Our target is the large ribosomal subunit protein uL30 from the Terrabacteria group: MSSLRITYKKSIIGYSHDQKATVRSLGLRKLNQMVVHPDSPSLRGMLFKVRHLVTFEEVADVAPTPPQNEDADNETSRVAPA

The starting antibody Fv, numbered sequentially along each chain, is: VH: QVQLVQSGAEVKKPGSSVKVSCKASGYTFTYYMIHWVRQAPGQGLEWIGYIFPSDGDTEYNQKFKDKATITADESTNTAYMELSSLRSEDTAVYYCARAGLAFDYWGQGTLVTVSS VL: DIQMTQSPSTLSASVGDRVTITCSASSSILIVHWYQQKPGKAPKLLIYTTSNLQSGVPARFSGSGSGTEFTLTISSLQPDDFATYYCHQHLSDPDTFGQGTKVEVK

Structure prediction before any mutation:
Amino acid sequence: MSSLRITYKKSIIGYSHDQKATVRSLGLRKLNQMVVHPDSPSLRGMLFKVRHLVTFEEVADVAPTPPQNEDADNETSRVAPA
Amino acid sequence: QVQLVQSGAEVKKPGSSVKVSCKASGYTFTYYMIHWVRQAPGQGLEWIGYIFPSDGDTEYNQKFKDKATITADESTNTAYMELSSLRSEDTAVYYCARAGLAFDYWGQGTLVTVSS
Amino acid sequence: DIQMTQSPSTLSASVGDRVTITCSASSSILIVHWYQQKPGKAPKLLIYTTSNLQSGVPARFSGSGSGTEFTLTISSLQPDDFATYYCHQHLSDPDTFGQGTKVEVK
Repeated sequence: MSSLRITYKKSIIGYSHDQKATVRSLGLRKLNQMVVHPDSPSLRGMLFKVRHLVTFEEVADVAPTPPQNEDADNETSRVAPA
Repeated sequence: QVQLVQSGAEVKKPGSSVKVSCKASGYTFTYYMIHWVRQAPGQGLEWIGYIFPSDGDTEYNQKFKDKATITADESTNTAYMELSSLRSEDTAVYYCARAGLAFDYWGQGTLVTVSS
Repeated sequence: DIQMTQSPSTLSASVGDRVTITCSASSSILIVHWYQQKPGKAPKLLIYTTSNLQSGVPARFSGSGSGTEFTLTISSLQPDDFATYYCHQHLSDPDTFGQGTKVEVK
């Protein structure tokens, strides 16, 4: 359910091919760019490998929803067929 | 619920331009790249390029560098791709996709038909 | 550019069959992603980072591989699984997809 927001903090220049490949596989291309991915053991492994190049924090998976007073409580958690 | 809604099908003459829109909703627009992918009739998927909406960073497949221009408008959560100097071989369905690790949500596609 | 080559290009199978699709990269890569596409529809993410099922994807789908060789497996083919499948690398620009594997009724 939770996601990690990952920020590219330090250039990959001068680092191993494996570390460069890991940063790029995360979808990061330029310093200070941010991407969000679902938290998973495989993601955590990638982040450990490049822990000196990126930072991360836990975030919500979706954009903030307006107050639910007007909407049904569970509608934002349901996947409608569409 | 994450949604990418693209503009409708277009029929264009050779030499003209088209601008396809991709409106995102249900997530924080600046946390993800938007990629563009095309699929000619009966063909596979071909990557065009991406944009990071937060800083406007773009990159293009070299094949499309003189063909496509990708932009984004954070105020409307909308990405755009403009195709210039259209030729018949540009006839394809054009998709936008949100990218985290993978392309996890796709627009419905926009058919661009180029014929005289 | 990293070329992604799928095998086979077309696969005839029956409901209940075990189906295996391979994807070969022209140089070593860390991970691949897999998509399913039905006619007239957008691709749908099935598997990300080689082996993780996307939410809502049935457990009969699995992925594996490393280096230059990756596989998508459907343990027991269902009627809903007749479709075209693509592998994808998101490591190096340009992003590249395999040419597709069409799984069709035998």

Every structure and binding change we discuss is a computer's prediction, not an observation.

We begin with heavy M33E + A99L. M33, in CDR-H1, rests against target G27, while A99, in CDR-H3, has no steady contact. Carrying these replacements, the binder is probably much weaker than its parent, the starting design. The model cannot place it with confidence. A charge may be unwelcome where methionine covered a target glycine, though either replacement could be responsible.

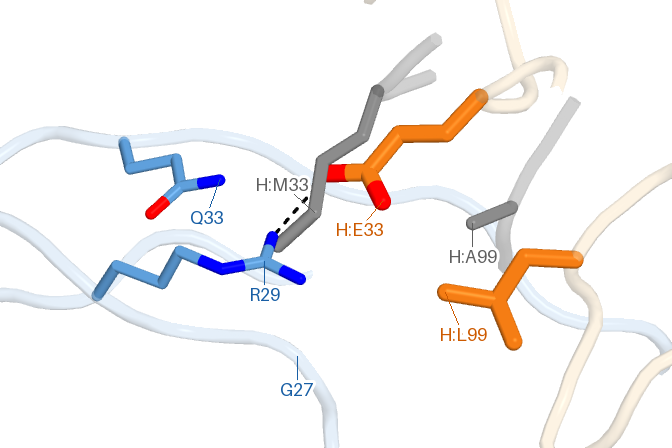
Heavy M33E + A99L near target G27, R29 and Q33, with old side chains gray, new ones orange and target residues blue. Here and below, any dashes link polar atoms that lie close in one sampled model; only those that persist from model to model count as bonds in the text.

Next is heavy Y50S + F52S, in CDR-H2. Y50 lies against target R29, and F52 against Q33 and V35 on a target strand. If both become serine, binding is predicted to drop sharply. No reliable pose emerges. Aromatic rings offer broad surfaces to pack against, and serine is presumably too small to stand in.

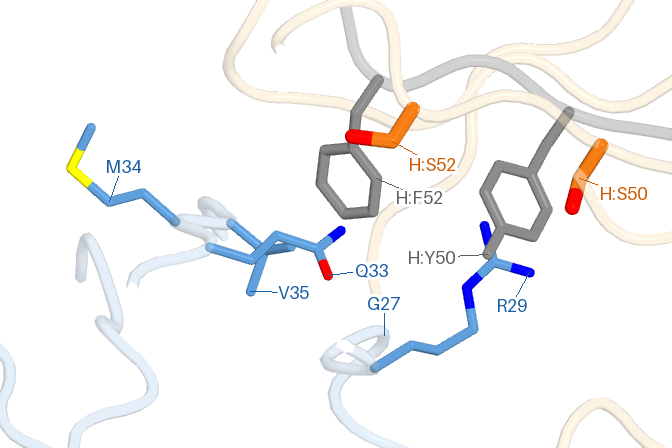
Heavy Y50S + F52S beside target R29, Q33 and V35.

Now take heavy G100L + light N52H. G100, in CDR-H3, grazes target L26, V36 and H37, and N52, in CDR-L2, hydrogen-bonds to target S42. By the model's reckoning, this candidate is a far weaker binder than the parent. Its placement is uncertain. Leucine may disturb a loop shaped around glycine, or histidine may spoil the hydrogen bond.

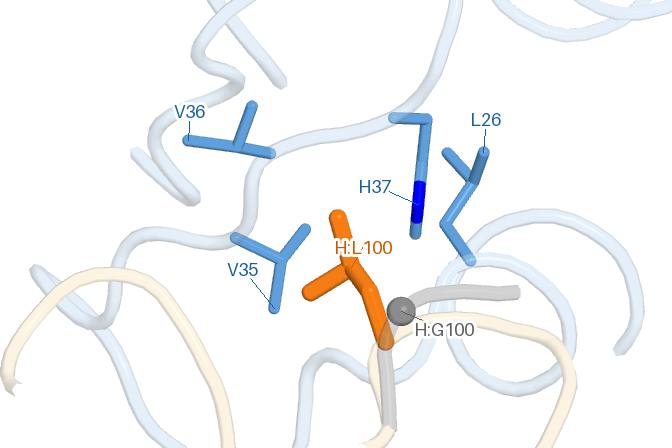
Heavy G100L, laid onto the parent's pose, near target L26, V36 and H37.

Consider heavy A102G + light L91I. A102, in CDR-H3, makes no lasting contact. L91, in CDR-L3, packs against A21 on a target helix and makes a backbone hydrogen bond to target R24. The binder with this pair is predicted to outbind the parent, and becomes the new parent.

I91 keeps leucine's contacts, and G102 stays out of contact, but the pose shifts. Heavy Y31 gains packing on target M34, and heavy Y32 a hydrogen bond to the target V36 backbone. Meanwhile, heavy L101 loses its backbone bond to target H37, and light D93 its salt bridge to target R29. The benefit may come from reseating against the strand, though neither replacement can take sole credit.

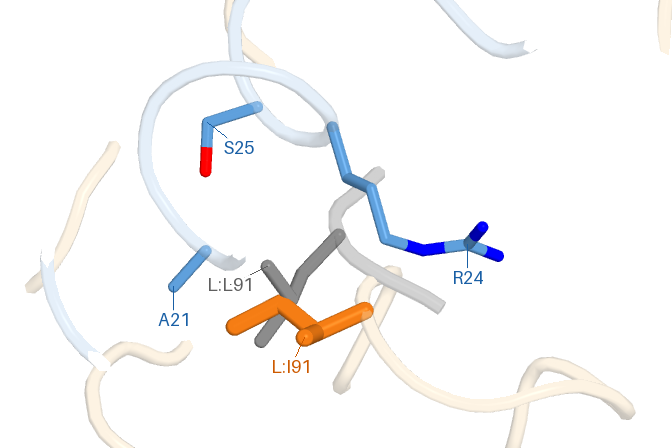
Light L91I beside target A21, R24 and S25.

We turn to heavy D55G + G100K. In the parent, D55 in CDR-H2 hydrogen-bonds to target Q33, and G100 brushes target S25 and H37. Carrying these, the candidate is probably a much weaker binder. The model finds no convincing arrangement. Glycine cannot supply aspartate's side-chain bond, and lysine may again unsettle CDR-H3.

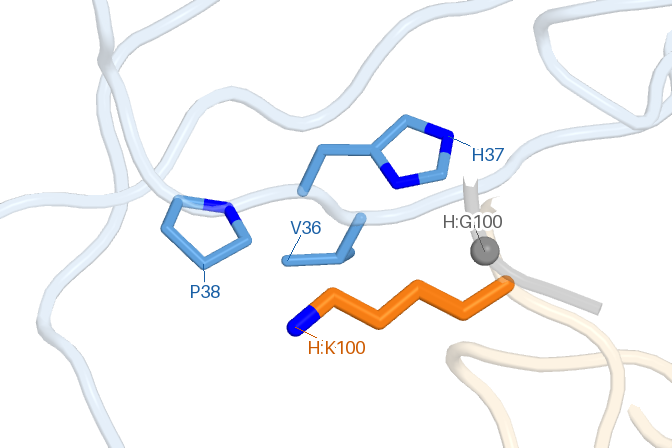
Heavy G100K near target V36, H37 and P38.

In heavy Y32M + L101M, both positions take methionine. Y32, in CDR-H1, packs on target V36 and bonds to its backbone, while L101, in CDR-H3, sits against target L26 and H37. If we apply the pair, binding is expected to go down.

M101 keeps those partners and adds target L43, but M32 only skims the strand. The pose moves, gaining contacts around target R24, R29 and K30 while losing packing on G27, V35 and V36. Losing tyrosine's ring and hydrogen bond plausibly outweighs the gains.

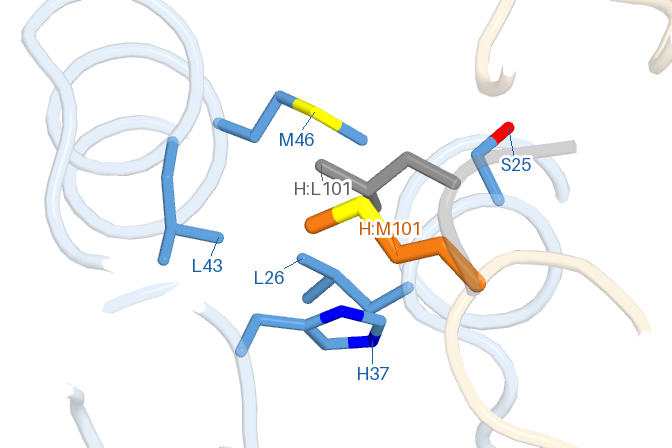
Heavy L101M among target L26, H37 and L43.

Next comes heavy L101Q + light L30P. Heavy L101 packs on target L26 and H37, and light L30, in CDR-L1, on target A21. By the model's reckoning, this variant binds far more weakly than the parent. No trustworthy pose is found. Glutamine brings a polar group to a largely greasy patch, and proline constrains the backbone, so either could be costly.

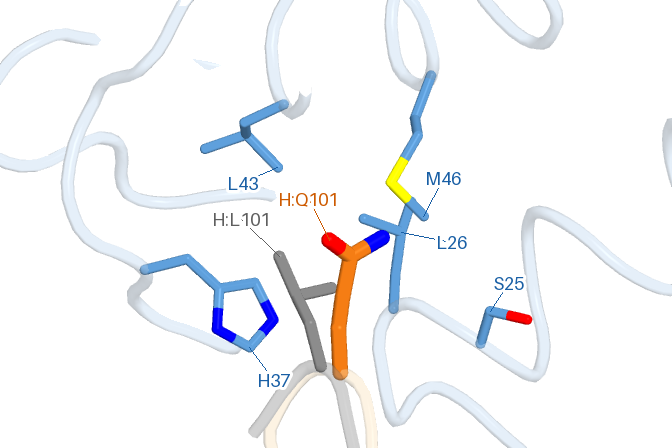
Heavy L101Q, laid onto the parent's pose, near target L26, H37 and L43.

Now we pair heavy A99L + light I31L. A99 still has no steady partner, and I31, in CDR-L1, only grazes target S25. The binder with these replacements is predicted to outbind the parent by a wide margin, so both are carried forward.

L99 just reaches target G27, L31 still grazes S25, and in the shifted pose light H90 packs on S25. Such modest contacts hardly explain the size of the gain. Perhaps the leucines help support the binding loops. Since A99L is accommodated here, M33E looks the likelier culprit in our first candidate, although the parent differed.

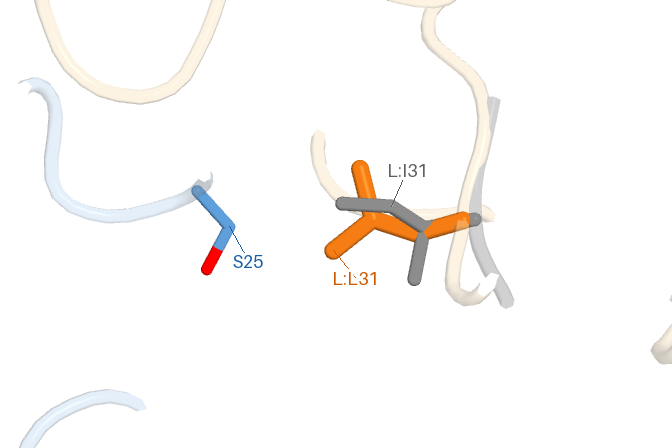
Light I31L beside target S25, with the earlier binder laid onto the candidate's pose.

Our next candidate is heavy M33Y + light I91F. M33 now packs on target G27 and R29. I91 packs on target A21 and S25 and keeps its backbone bond to R24. Carrying the two aromatics, the binder is probably far weaker than the parent. It has no dependable pose. Rigid rings may fit poorly where aliphatic side chains nestled against the target.

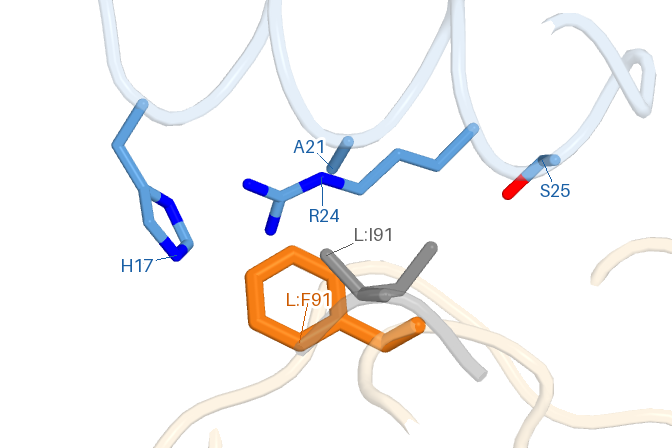
Light I91F near target A21, R24 and S25.

Then there is heavy G100T + light L30G. G100 lightly touches target H37, and L30 covers A21 and T22 on the target helix. If these are applied, predicted binding falls steeply.

T100 merely brushes target S25, L26 and H37, and G30 has no steady contact. As the pose shifts, heavy Y31 loses its packing on target R5, and heavy M33 on G27. Stripping the leucine from the helix is a plausible cause, though threonine may contribute.

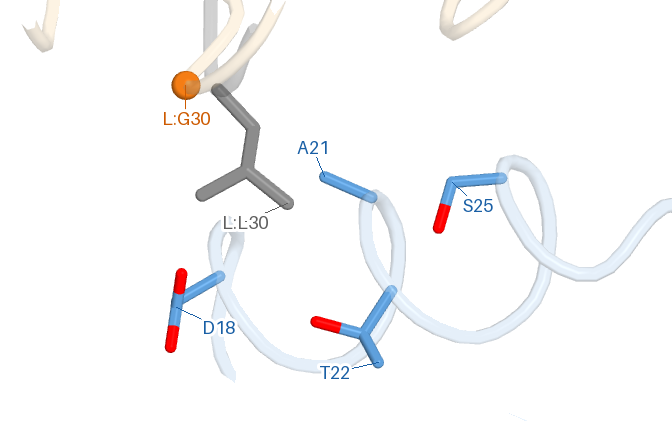
Light L30G beside target A21 and T22.

Heavy Y31L + M33I takes us back to CDR-H1. Y31 hydrogen-bonds to target R5 and packs on R5, M34 and V36, while M33 lies on target G27 and R29. By the model's reckoning, this candidate is much weaker than the parent. Its position on the target is unresolved. Leucine lacks tyrosine's hydroxyl and flat face, and branched isoleucine may not follow methionine's path, so hydrophobicity alone seems insufficient.

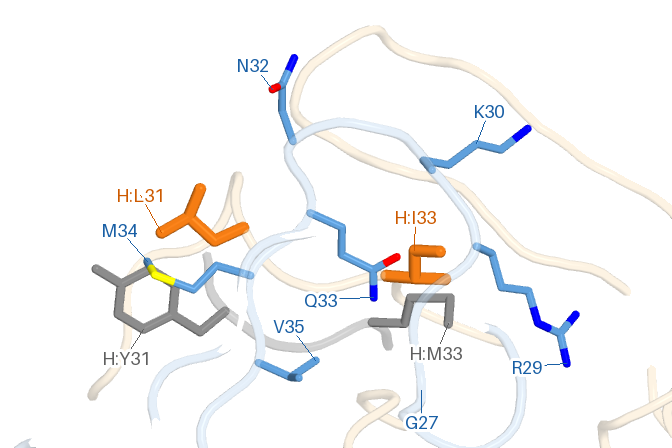
Heavy Y31L + M33I near target G27, R29 and M34.

Now try heavy T28S + F52Y. T28, in CDR-H1, barely reaches target D61, and F52 packs on target Q33 and V35. The binder with this pair is expected to underperform the parent.

S28 grazes target V62 instead. Y52 keeps Q33 and hydrogen-bonds to the target M34 backbone, but no longer packs on V35, and the shift takes heavy M33 off target G27. The new bond apparently does not repay the lost packing.

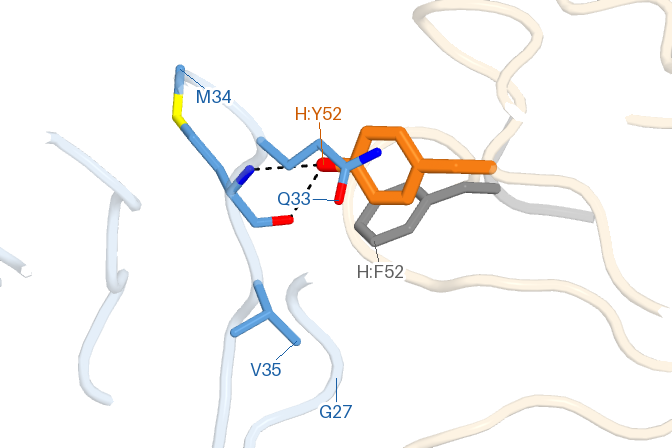
Heavy F52Y beside target Q33, M34 and V35.

We move to heavy T30V + Y50I. T30, in CDR-H1, just touches target M34, and Y50 lies against target R29. Carrying these replacements, the binder is probably far weaker than the parent.

V30 has no lasting contact, while I50 still packs on R29, which gains salt bridges from heavy E59 and light D93. But the pose shifts, and heavy Y31, F52 and D55 lose contacts with target M34, V35 and Q33, respectively. Extra charge pairs seem a poor exchange for that hold on the strand.

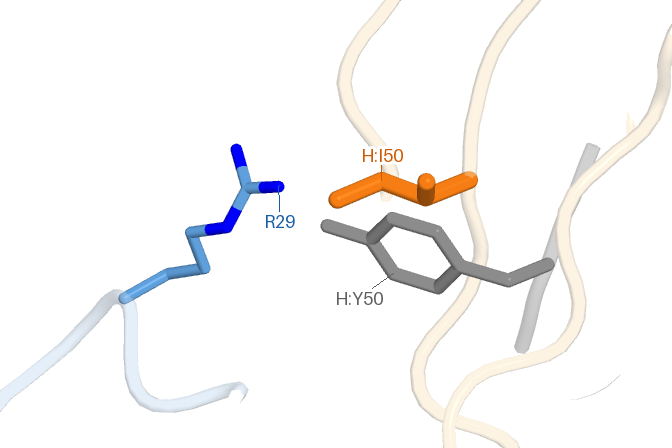
Heavy Y50I beside target R29.

Consider heavy G26R + G100R. G26, in CDR-H1, has no steady contact, and G100 skims target H37. If both become arginine, modelled binding goes down.

R26 finds no partner. R100 packs on target H37 and P38, while heavy Y31 loses its packing on target R5. So a large side chain can fit at position 100, but perhaps at the expense of the surrounding interface.

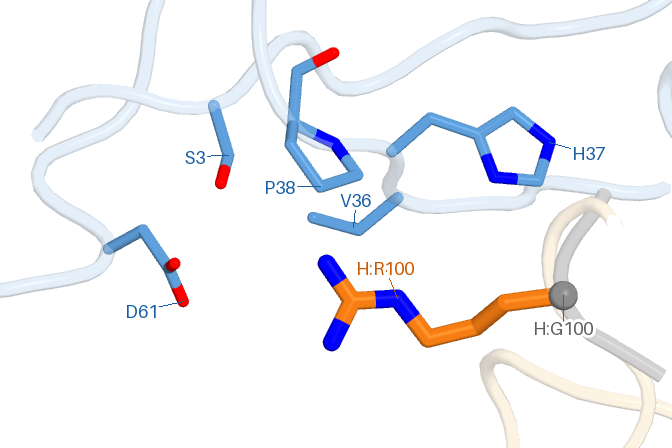
Heavy G100R near target V36, H37 and P38.

Next we have heavy G26N + light D93S. G26 makes no lasting contact, whereas D93, in CDR-L3, forms a salt bridge with target R24. By the model's reckoning, this variant is about as good a binder as the parent, which we keep.

The pose shifts, with N26 grazing target P64 and S93 barely touching R24. The salt bridge appears dispensable, perhaps because pairing charges repays little more than the cost of taking them out of water.

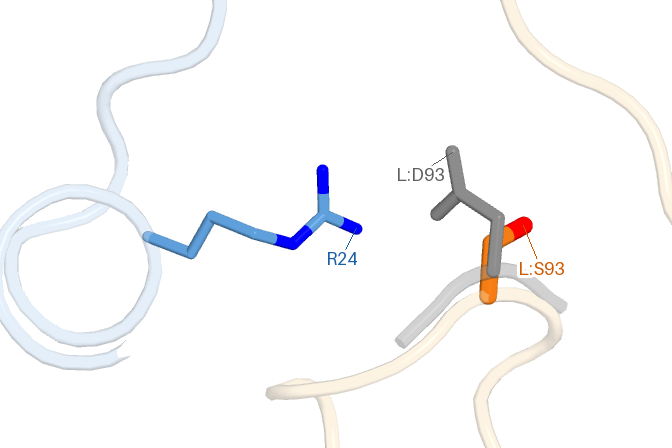
Light D93S beside target R24.

Now take heavy G26Y + light H90T. G26 again has no steady partner. H90, in CDR-L3, packs on target S25 and hydrogen-bonds to target R29 through both backbone and side chain. The binder with this pair is predicted to fall far short of the parent.

Y26 makes no steady contact, and T90 has only a backbone bond to target R24. In the shifted pose, light L30 loses packing on target T22, light I91 on S25, and heavy Y31 on R5. Histidine probably helps seat the light chain on the helix, although G26Y may share the blame.

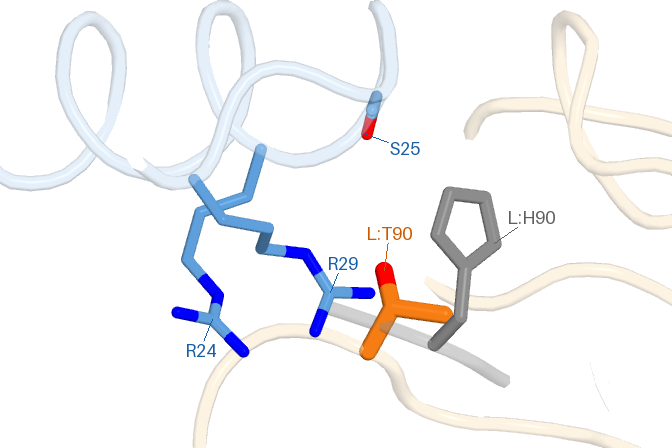
Light H90T near target R24, S25 and R29.

The best design overall carries heavy A99L + A102G and light I31L + L91I. It has a confidently modelled interface and is predicted to bind far better than the starting antibody.

Its sequence is: VH: QVQLVQSGAEVKKPGSSVKVSCKASGYTFTYYMIHWVRQAPGQGLEWIGYIFPSDGDTEYNQKFKDKATITADESTNTAYMELSSLRSEDTAVYYCARLGLGFDYWGQGTLVTVSS VL: DIQMTQSPSTLSASVGDRVTITCSASSSILLVHWYQQKPGKAPKLLIYTTSNLQSGVPARFSGSGSGTEFTLTISSLQPDDFATYYCHQHISDPDTFGQGTKVEVK

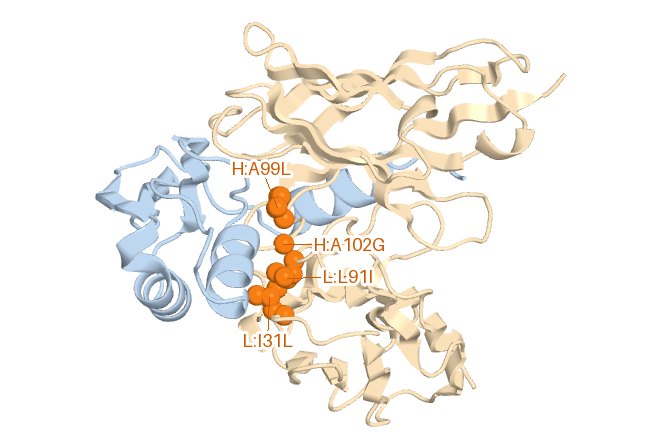
The final complex, with the target pale blue, the binder pale orange and side chains that differ from the start as orange spheres.

So what does this target want? Bearing in mind that replacements came in pairs, the predictions favor aromatics along its strands: heavy Y31 and Y32, which both pack and hydrogen-bond around target R5, M34 and V36, and heavy F52 on Q33 and V35. At the target's G27 to K30 loop, they favor flexible heavy M33, aromatic heavy Y50 and hydrogen-bonding light H90. Acidic heavy D55 and D57 both bond to target Q33, and D57 also pairs with K30, though its importance is untested.

Along the target helix, the predictions favor aliphatic side chains at light L30, light I91 and heavy L101. They also favor leucines at heavy 99 and light 31, and glycines at heavy 100 and 102, where direct contact is slight or absent. They argue against shrinking the aromatics, putting charge or rings at heavy 33, and trading packing on the strand for an extra hydrogen bond or salt bridge.